# Nanobody variants against a bacterial 3D domain-containing protein

The target was a bacterial 3D domain-containing protein.

Target sequence: MIAEHTVVATAYSSTPDQTDDTPFTTASGTTVRDGIVATNFLPFGTLIRIPKLFGDKIFVVEDRMNRRYKTRIDIWFPERELAKIFGIKKVSIEVVAMAPQN

Starting nanobody, numbered sequentially along the chain: QLQLVETGGGLVKPGGSLRLSCVVSGFGISMYMIAWVRQAPGKELEWVSTIIPMAGKTYYEDSVRGRFTISTDNAKNTLYLQMSSLKPEDTAVYYCARSRSSKHHRPRDFEPWGQGTQVTVSS

Modelled complex:
């Protein structure tokens, strides 16, 4: 564990059969998928865990969110219904590795 | 590779109990909706129960409500169905499947599927 943060977490979705405004291409140029988080305060490629909610699951920072949110994370979910159910909550995250910066 | 594997089926007398297990690999069940679906001989697929592990929300078809309990162990990536007060009409192949919806239970709303486990309730 490199670092620990307590953050506000929200959720988003961009499934292919929806016509919402959520893009399928992340800010880092990848395609959204299971295990992606968006945030503005960690470098792209940063690996995190959210132990209380998702145990040992590794998420990767590959996206950004609205610039007004300096210390939040936004978790990608495969279905819009799941993102709505997640809602908004305060969580502890663990930074477990960081990708090299360019 | 996505894989769901059901176990725990068998022959049981009416009024008996069984616990089905579904071990999932290739995706984390905590990020999805997961369901049990059954098919009796010569009949269409019938949705049984759905869980949303992230929220702890559970849903049941009317004929099994109060007799069956769906649950998960997220650390083992495993889905369960505890069946009690079993009746002959519960005889079916039971599949676990990943669901796209908590409200719609058409065959196309499930992907991928397990191979199924046979449950037979007979005197």
């Amino acid at each position: 564990m490199i670092a620990e943060h307590t953050v506000v977490a929200t959720a988003y979705s961009s499934t292919p059969d929806q016509t919402d405004d959520t893009p399928f291409t992340t800010a880092s140029g990848t395609t959204v998928r299971d295990g992606i988080v968006a945030t503005n305060f960690l470098p792209f490629g940063t690996l995190i865990r959210i132990p209380k909610l998702f145990g040992d699951k590794i998420f990767v920072v590959e996206d950004r969110m609205n610039r007004r949110y300096k210390t939040r994370i936004d978790i990608w979910f495969p279905e819009r219904e799941l993102a709505k159910i997640f809602g908004i909550k305060k969580v502890s995250i663990e930074v477990v590795a960081m990708a090299p910066q360019n | 590779q996505l894989q769901l594997v059901e176990t725990g089926g068998g022959l049981v007398k009416p009024g008996g109990s069984l616990r089905l297990s579904c071990v999932v690999s290739g995706f984390g069940i905590s990020m999805y909706m997961i369901a049990w679906v059954r098919q009796a001989p010569g009949k269409e697929l019938e949705w049984v129960s759905t869980i949303i592990p992230m929220a702890g929300k559970t849903y049941y078809e009317d004929s099994v409500r109060g007799r069956f309990t769906i649950s998960t162990d997220n650390a083992k990536n495993t889905l369960y169905l505890q069946m009690s007060s079993l009746k002959p009409e519960d005889t079916a192949v039971y599949y676990c499947a990943r669901s796209r919806s908590s409200k719609h239970h058409r065959p196309r709303d499930f992907e991928p599927w397990g191979q199924g486990t046979q449950v037979t309730v007979s005197s």

All structures and outcomes reported here were computed rather than measured, and remain plausible but untested predictions.

## 1. S30->R + S102->G

In the starting binder, S30 of CDR1 grazed target F54, while S102 of CDR3 hydrogen-bonded to target E81 through its backbone and side chain. For the S30->R + S102->G variant, binding was expected to be weaker than the start's. No reliable binding mode emerged, and the start remained the running best. Losing the serine hydroxyl or adding a bulky arginine could have been responsible.

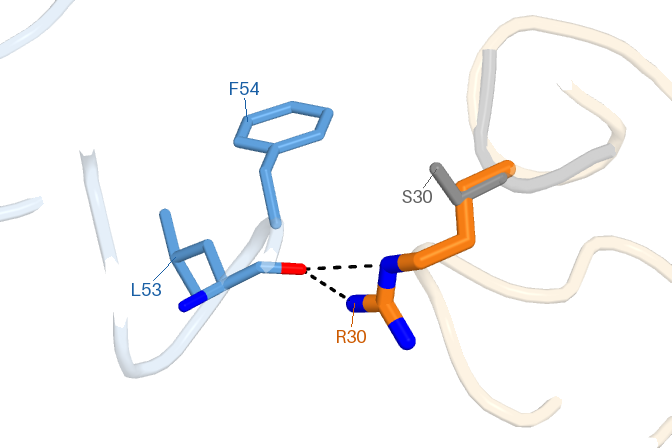
S30->R beside target L53 and F54, with the old side chain in gray, the new one in orange and target residues in blue. In every panel, a dashed line is a polar contact in that particular model; the text follows the consensus of the predictions, so the two can differ.

## 2. I52->M

Binder I52 in CDR2 lightly touched the target's helical residues L82 and I85. When introduced into this binder, I52->M greatly improved predicted binding, and the variant became the running best.

M52 itself made no steady target contact, but CDR1 gained several: S30 hydrogen-bonded to target K57, M31 met target P78, and Y32 met target L82. Binder M33 left target E79 and E81, and S102 lost its backbone hydrogen bond to E81. The benefit therefore appeared indirect, with the flexible, unbranched methionine perhaps letting the neighbouring loop settle against the target.

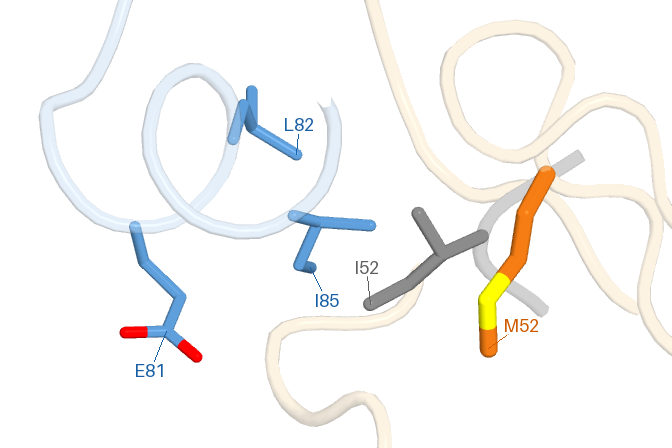
I52->M near target E81, L82 and I85.

## 3. G28->H + M31->Y

In CDR1, G28 brushed target D34, and M31 rested against target K57, F77 and P78. According to the prediction, G28->H + M31->Y made the binder far worse at holding the target. The complex could not be modelled with confidence. Either new ring may have crowded the interface.

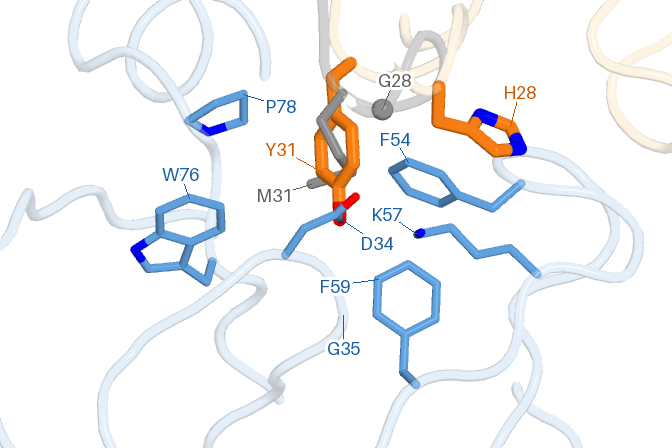
G28->H + M31->Y among target residues including D34, K57, W76 and P78.

## 4. G28->V + Y32->F

Binder G28 lay at the edge of target D34, while Y32 leaned on target P78 and L82. For the G28->V + Y32->F variant, expected binding was much weaker than the running best's. Its placement on the target was uncertain. CDR1 may have needed glycine's backbone freedom, tyrosine's hydroxyl or both.

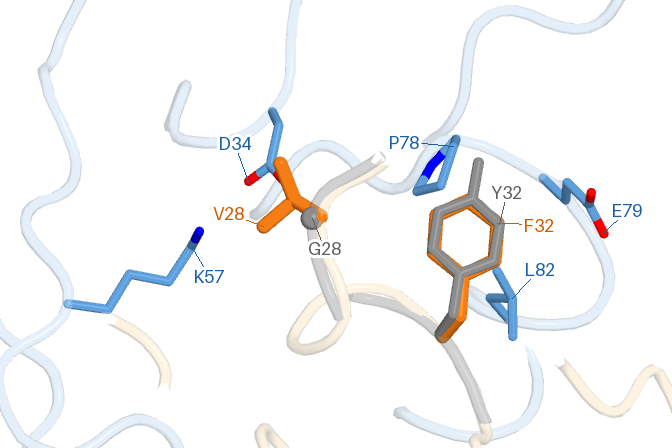
G28->V + Y32->F overlaid on the earlier design's pose, near target D34, P78 and L82.

## 5. M33->L

Binder M33 in CDR1 lay against the target's helical L82 and I85. On its own, M33->L severely impaired predicted binding. No dependable arrangement of the two proteins was found. Since leucine is also nonpolar and similar in size, the problem was probably the shape of its forked end.

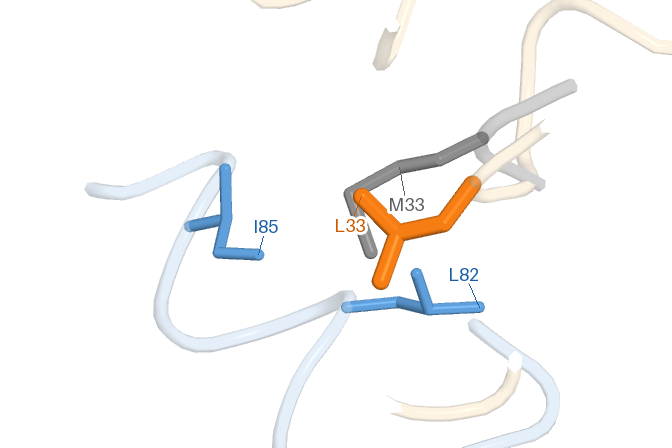
M33->L beside target L82 and I85.

## 6. A55->V

Binder A55 in CDR2 made only glancing contact with target I85 and K89. According to the prediction, A55->V left the binder much less able to hold the target. The variant had no well-defined docking position, suggesting that this part of the loop had little room for a branched side chain.

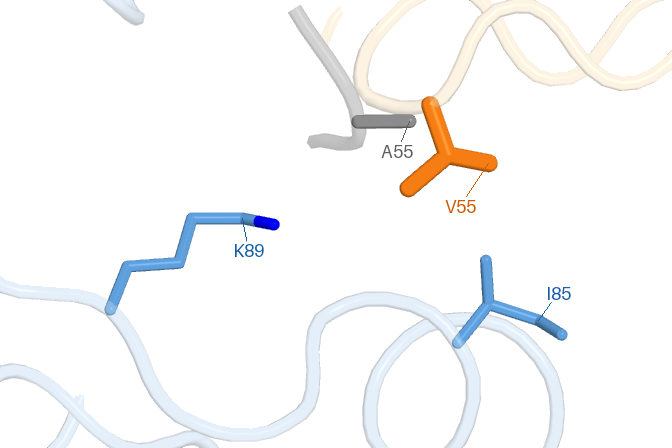
A55->V beside target I85 and K89.

## 7. M31->F

Binder M31 sat against target K57, F77 and P78. For the M31->F variant, binding was expected to be far weaker than the running best's. Its contacts could not be assigned reliably. A rigid aromatic ring probably could not fit the space occupied by the slimmer methionine.

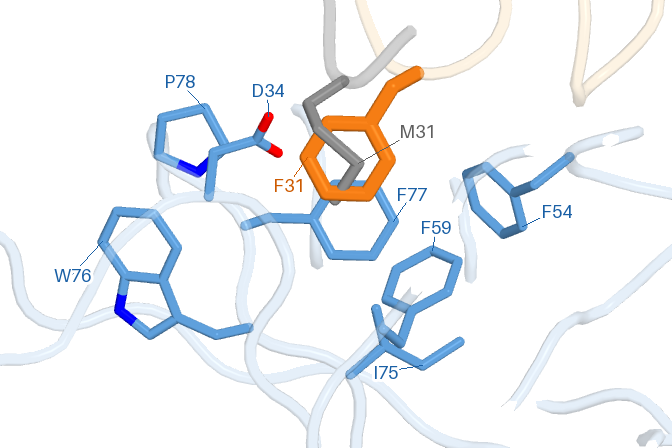
M31->F among target residues including F54, W76, F77 and P78.

## 8. Y32->I + A55->P

Binder Y32 contacted target P78 and L82, and A55 skimmed target I85 and K89. Introduced together, Y32->I + A55->P sharply impaired modelled binding.

I32 scarcely reached target P78 and L82, P55 had no lasting contact, and the binder shifted. Its F27 now met target D34 and P78, and its G28 backbone hydrogen-bonded to D34. However, the hydrogen bond from S30 to target K57 was lost, as was the packing of M31 on target P78 and M33 on target I85. Removing the aromatic ring or stiffening CDR2 with proline could have caused the shift.

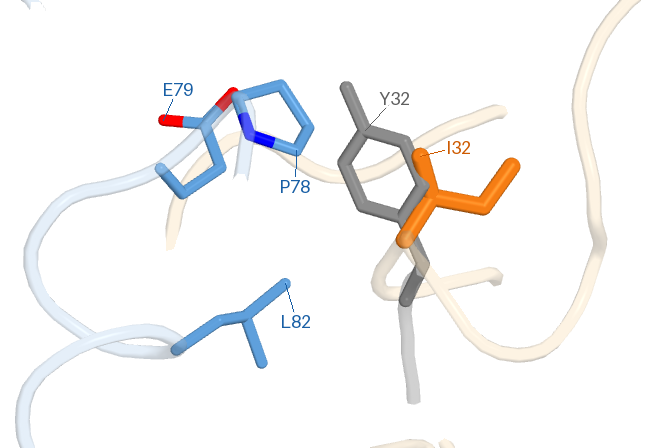
Y32->I near target P78, E79 and L82.

## 9. M31->F + M54->F

Binder M31 touched target K57, F77 and P78. In CDR2, M54 nestled among target F77, L82, I85 and F86, with its backbone hydrogen-bonded to target K89. According to the prediction, M31->F + M54->F made the binder far worse at holding the target. No convincing complex resulted. Because M31->F had fared very poorly alone, the effect of M54->F could not be judged.

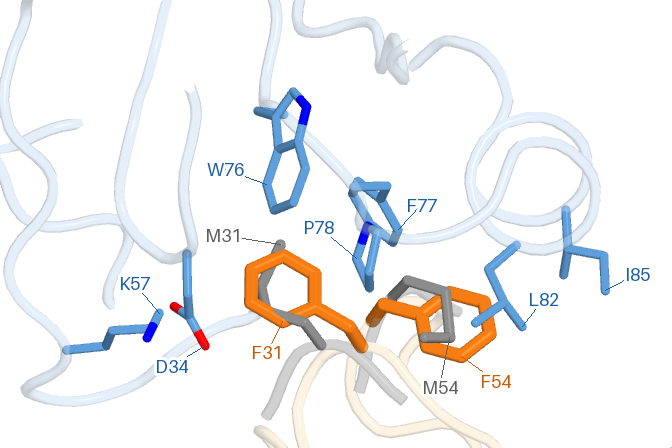
M31->F + M54->F near target K57, F77, P78, L82 and I85.

## 10. Y32->V + M33->H

Binder Y32 and M33 together covered a nonpolar stretch formed by target P78, L82 and I85. For the Y32->V + M33->H variant, expected binding fell far below the running best's. The binder's orientation was unresolved. Valine may have been too short to replace the ring, or histidine too polar for this surface.

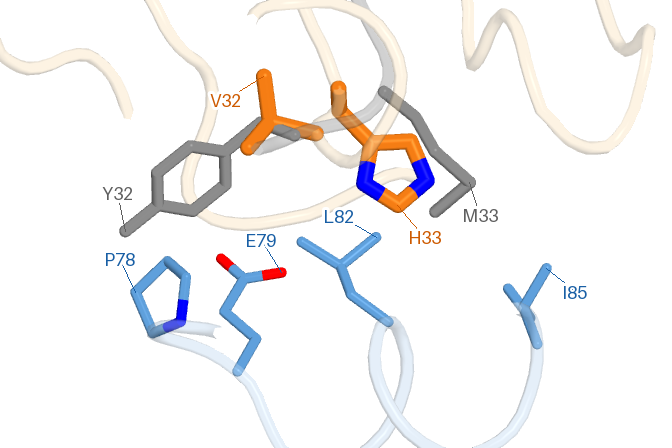
Y32->V + M33->H near target P78, E79, L82 and I85.

## 11. M33->I + P53->T

Binder M33 rested on target L82 and I85, while P53 in CDR2 only brushed target L53 and F54. When introduced into this binder, M33->I + P53->T improved predicted binding, and both replacements joined M52 in the running best.

I33 kept the contacts with target L82 and I85, and T53 settled against target F54. Binder S30 and framework N74 also gained contact with F54, and framework A75 reached target D56. Replacing proline may have relaxed CDR2 and broadened the interface, although neither replacement was tested alone.

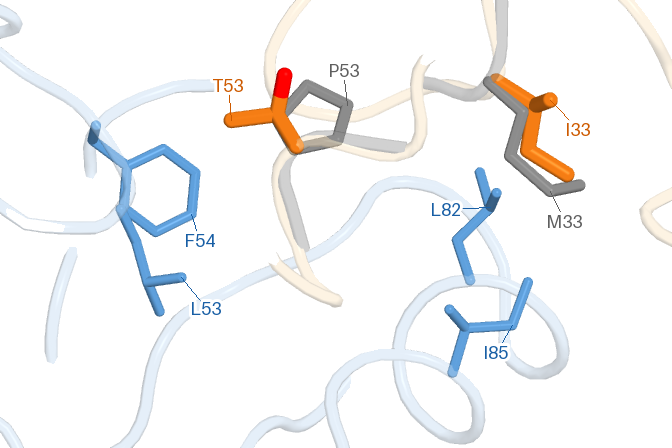
M33->I + P53->T beside target L53, F54, L82 and I85.

## 12. M54->D + S102->D

Binder M54 lay against target F77, I85 and F86 and made a backbone hydrogen bond to target K89, while S102 grazed target I85. According to the prediction, M54->D + S102->D greatly weakened the binder's hold. No trustworthy pose was obtained. Placing a charged aspartate in the hydrophobic patch was a likely cause, though S102->D may have contributed.

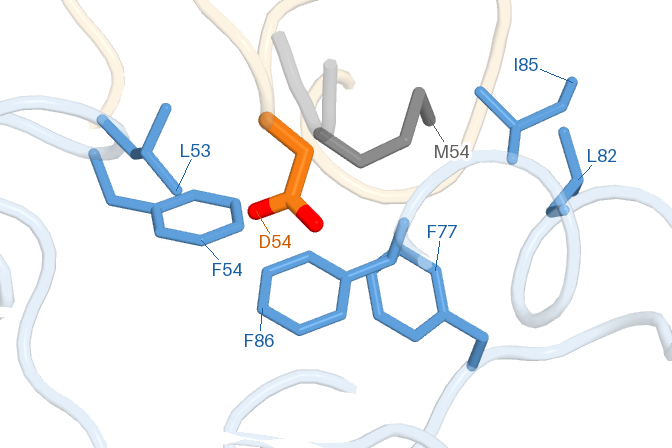
M54->D overlaid on the earlier design's pose, near target F77, L82, I85 and F86.

## 13. T53->Q

Binder T53 sat against target F54. For the T53->Q variant, binding was expected to be about on par with the running best's, and T53 was retained. Q53 preserved the contact with target F54. Binder S30 gained packing against target K57, while N74 and A75 lost theirs against target F54 and D56, respectively. These changes may have roughly cancelled.

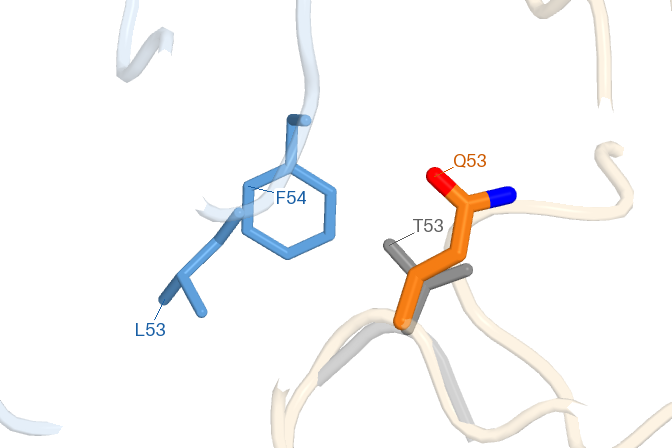
T53->Q beside target L53 and F54.

## 14. M31->V + S102->P

Binder M31 now contacted target F77 and P78, and S102 only just reached target I85. Introduced together, M31->V + S102->P improved computed binding, and both were carried into the running best.

V31 kept the contacts with target F77 and P78 and added target D34, whereas P102 had no persistent target contact. Compact valine may have fitted more snugly, or proline may have steadied CDR3. Their contributions were not separated.

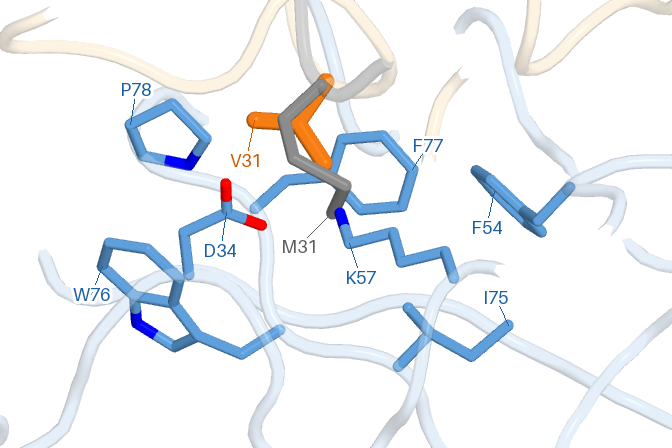
M31->V among target residues including D34, F77 and P78.

## 15. T53->Y

In the running best, T53 still leaned on target F54. According to the prediction, T53->Y made the binder much worse at holding the target. Y53 lay against target L53 and F54 and hydrogen-bonded to the L53 backbone, but binder N74 lost its hydrogen bond to the backbone of target F54. The large ring may have made its own contacts at the expense of the framework's fit.

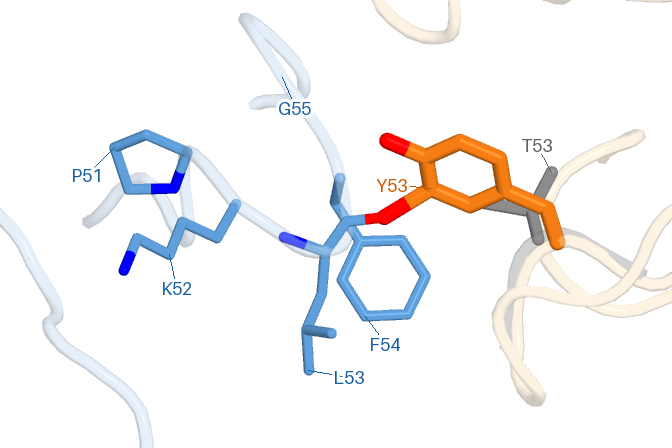
T53->Y near target K52, L53, F54 and G55.

## 16. G28->S + V31->F

Binder G28 faintly touched target D34, and V31 fitted against target D34, F77 and P78. For the G28->S + V31->F variant, predicted binding was much weaker than the running best's. The binder could not be placed with any certainty. Crowding by F31 would agree with variant 7, though a cost from serine could not be excluded.

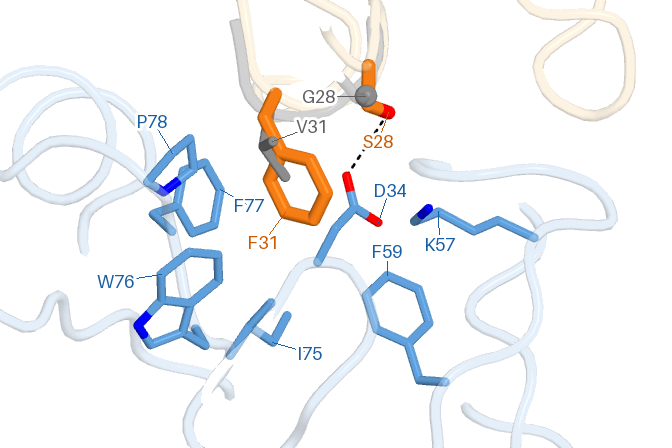
G28->S + V31->F near target D34, W76, F77 and P78.

## 17. A55->Q

Binder A55 made marginal contact with target L53, I85 and K89. When introduced into this binder, A55->Q strongly impaired predicted binding. No clear binding geometry emerged. Both polar glutamine and nonpolar valine had now fared poorly here, pointing to size as the likely constraint.

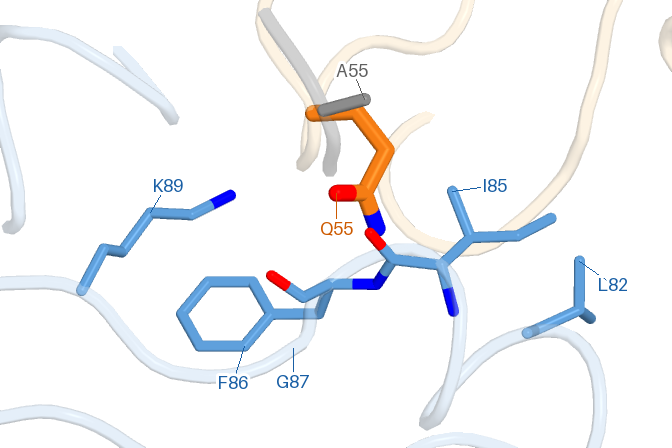
A55->Q overlaid on the earlier design's pose, near target I85, F86 and K89.

## 18. V31->K

Binder V31 was seated against target D34, F77 and P78. According to the prediction, V31->K left the binder far worse at holding the target. The modelled complex was too uncertain to define contacts. Although target D34 offered an opposite charge, lysine was probably too long and too costly to bury in this partly aromatic site near target K57.

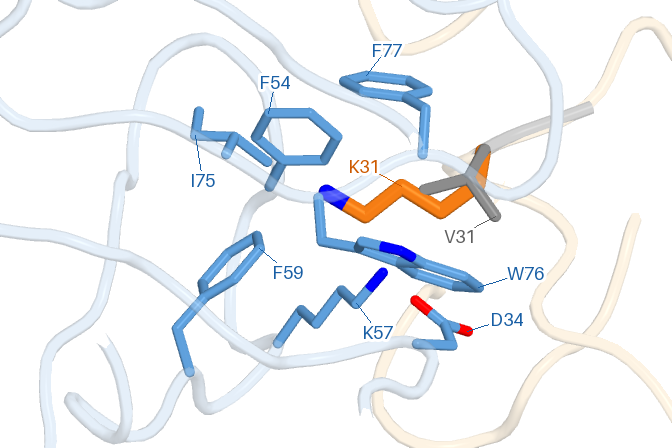
V31->K overlaid on the earlier design's pose, near target D34, K57, W76 and F77.

## The resulting design and the target's preferences

Variant 14 ranked best overall, with predicted binding far better than the start's. It carried M31->V + M33->I + I52->M + P53->T + S102->P.

Final sequence: QLQLVETGGGLVKPGGSLRLSCVVSGFGISVYIIAWVRQAPGKELEWVSTIMTMAGKTYYEDSVRGRFTISTDNAKNTLYLQMSSLKPEDTAVYYCARSRSPKHHRPRDFEPWGQGTQVTVSS

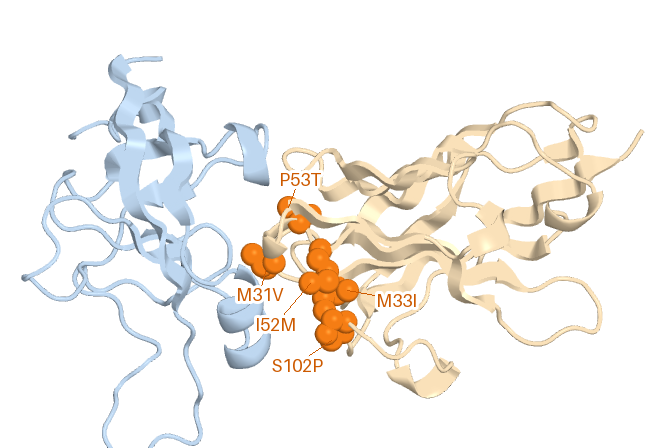
The whole final complex, with the target in pale blue, the binder in pale orange and side chains that differ from the start as orange spheres.

The predictions favored a largely hydrophobic interface carried by CDR1 and CDR2. In CDR1, this meant a nonpolar, non-aromatic residue at 31 against target F77 and P78, tyrosine at 32 against target P78 and L82, and isoleucine or methionine at 33 against target L82 and I85. In CDR2, methionine at 52 gave the only gain traced to a single replacement, and it contacted target I85 in the final complex. A medium-sized neutral threonine or glutamine at 53 suited target F54. Binder M54 covered target F77, I85 and F86, and a small alanine was preferred at 55.

Hydrogen bonds bordered this core, running from binder S30 to target K57, from the binder's M54 backbone to target K89, and from framework N74 to the backbone of target F54. Framework A75 added contact with target D56.

The predictions disfavored phenylalanine or lysine at binder position 31, leucine at 33, tyrosine at 53, and valine or glutamine at 55. Replacing G28, Y32 or M54 also looked unfavorable, though that evidence came only from paired replacements. Overall, the predictions favored closely fitting, uncharged side chains over added bulk.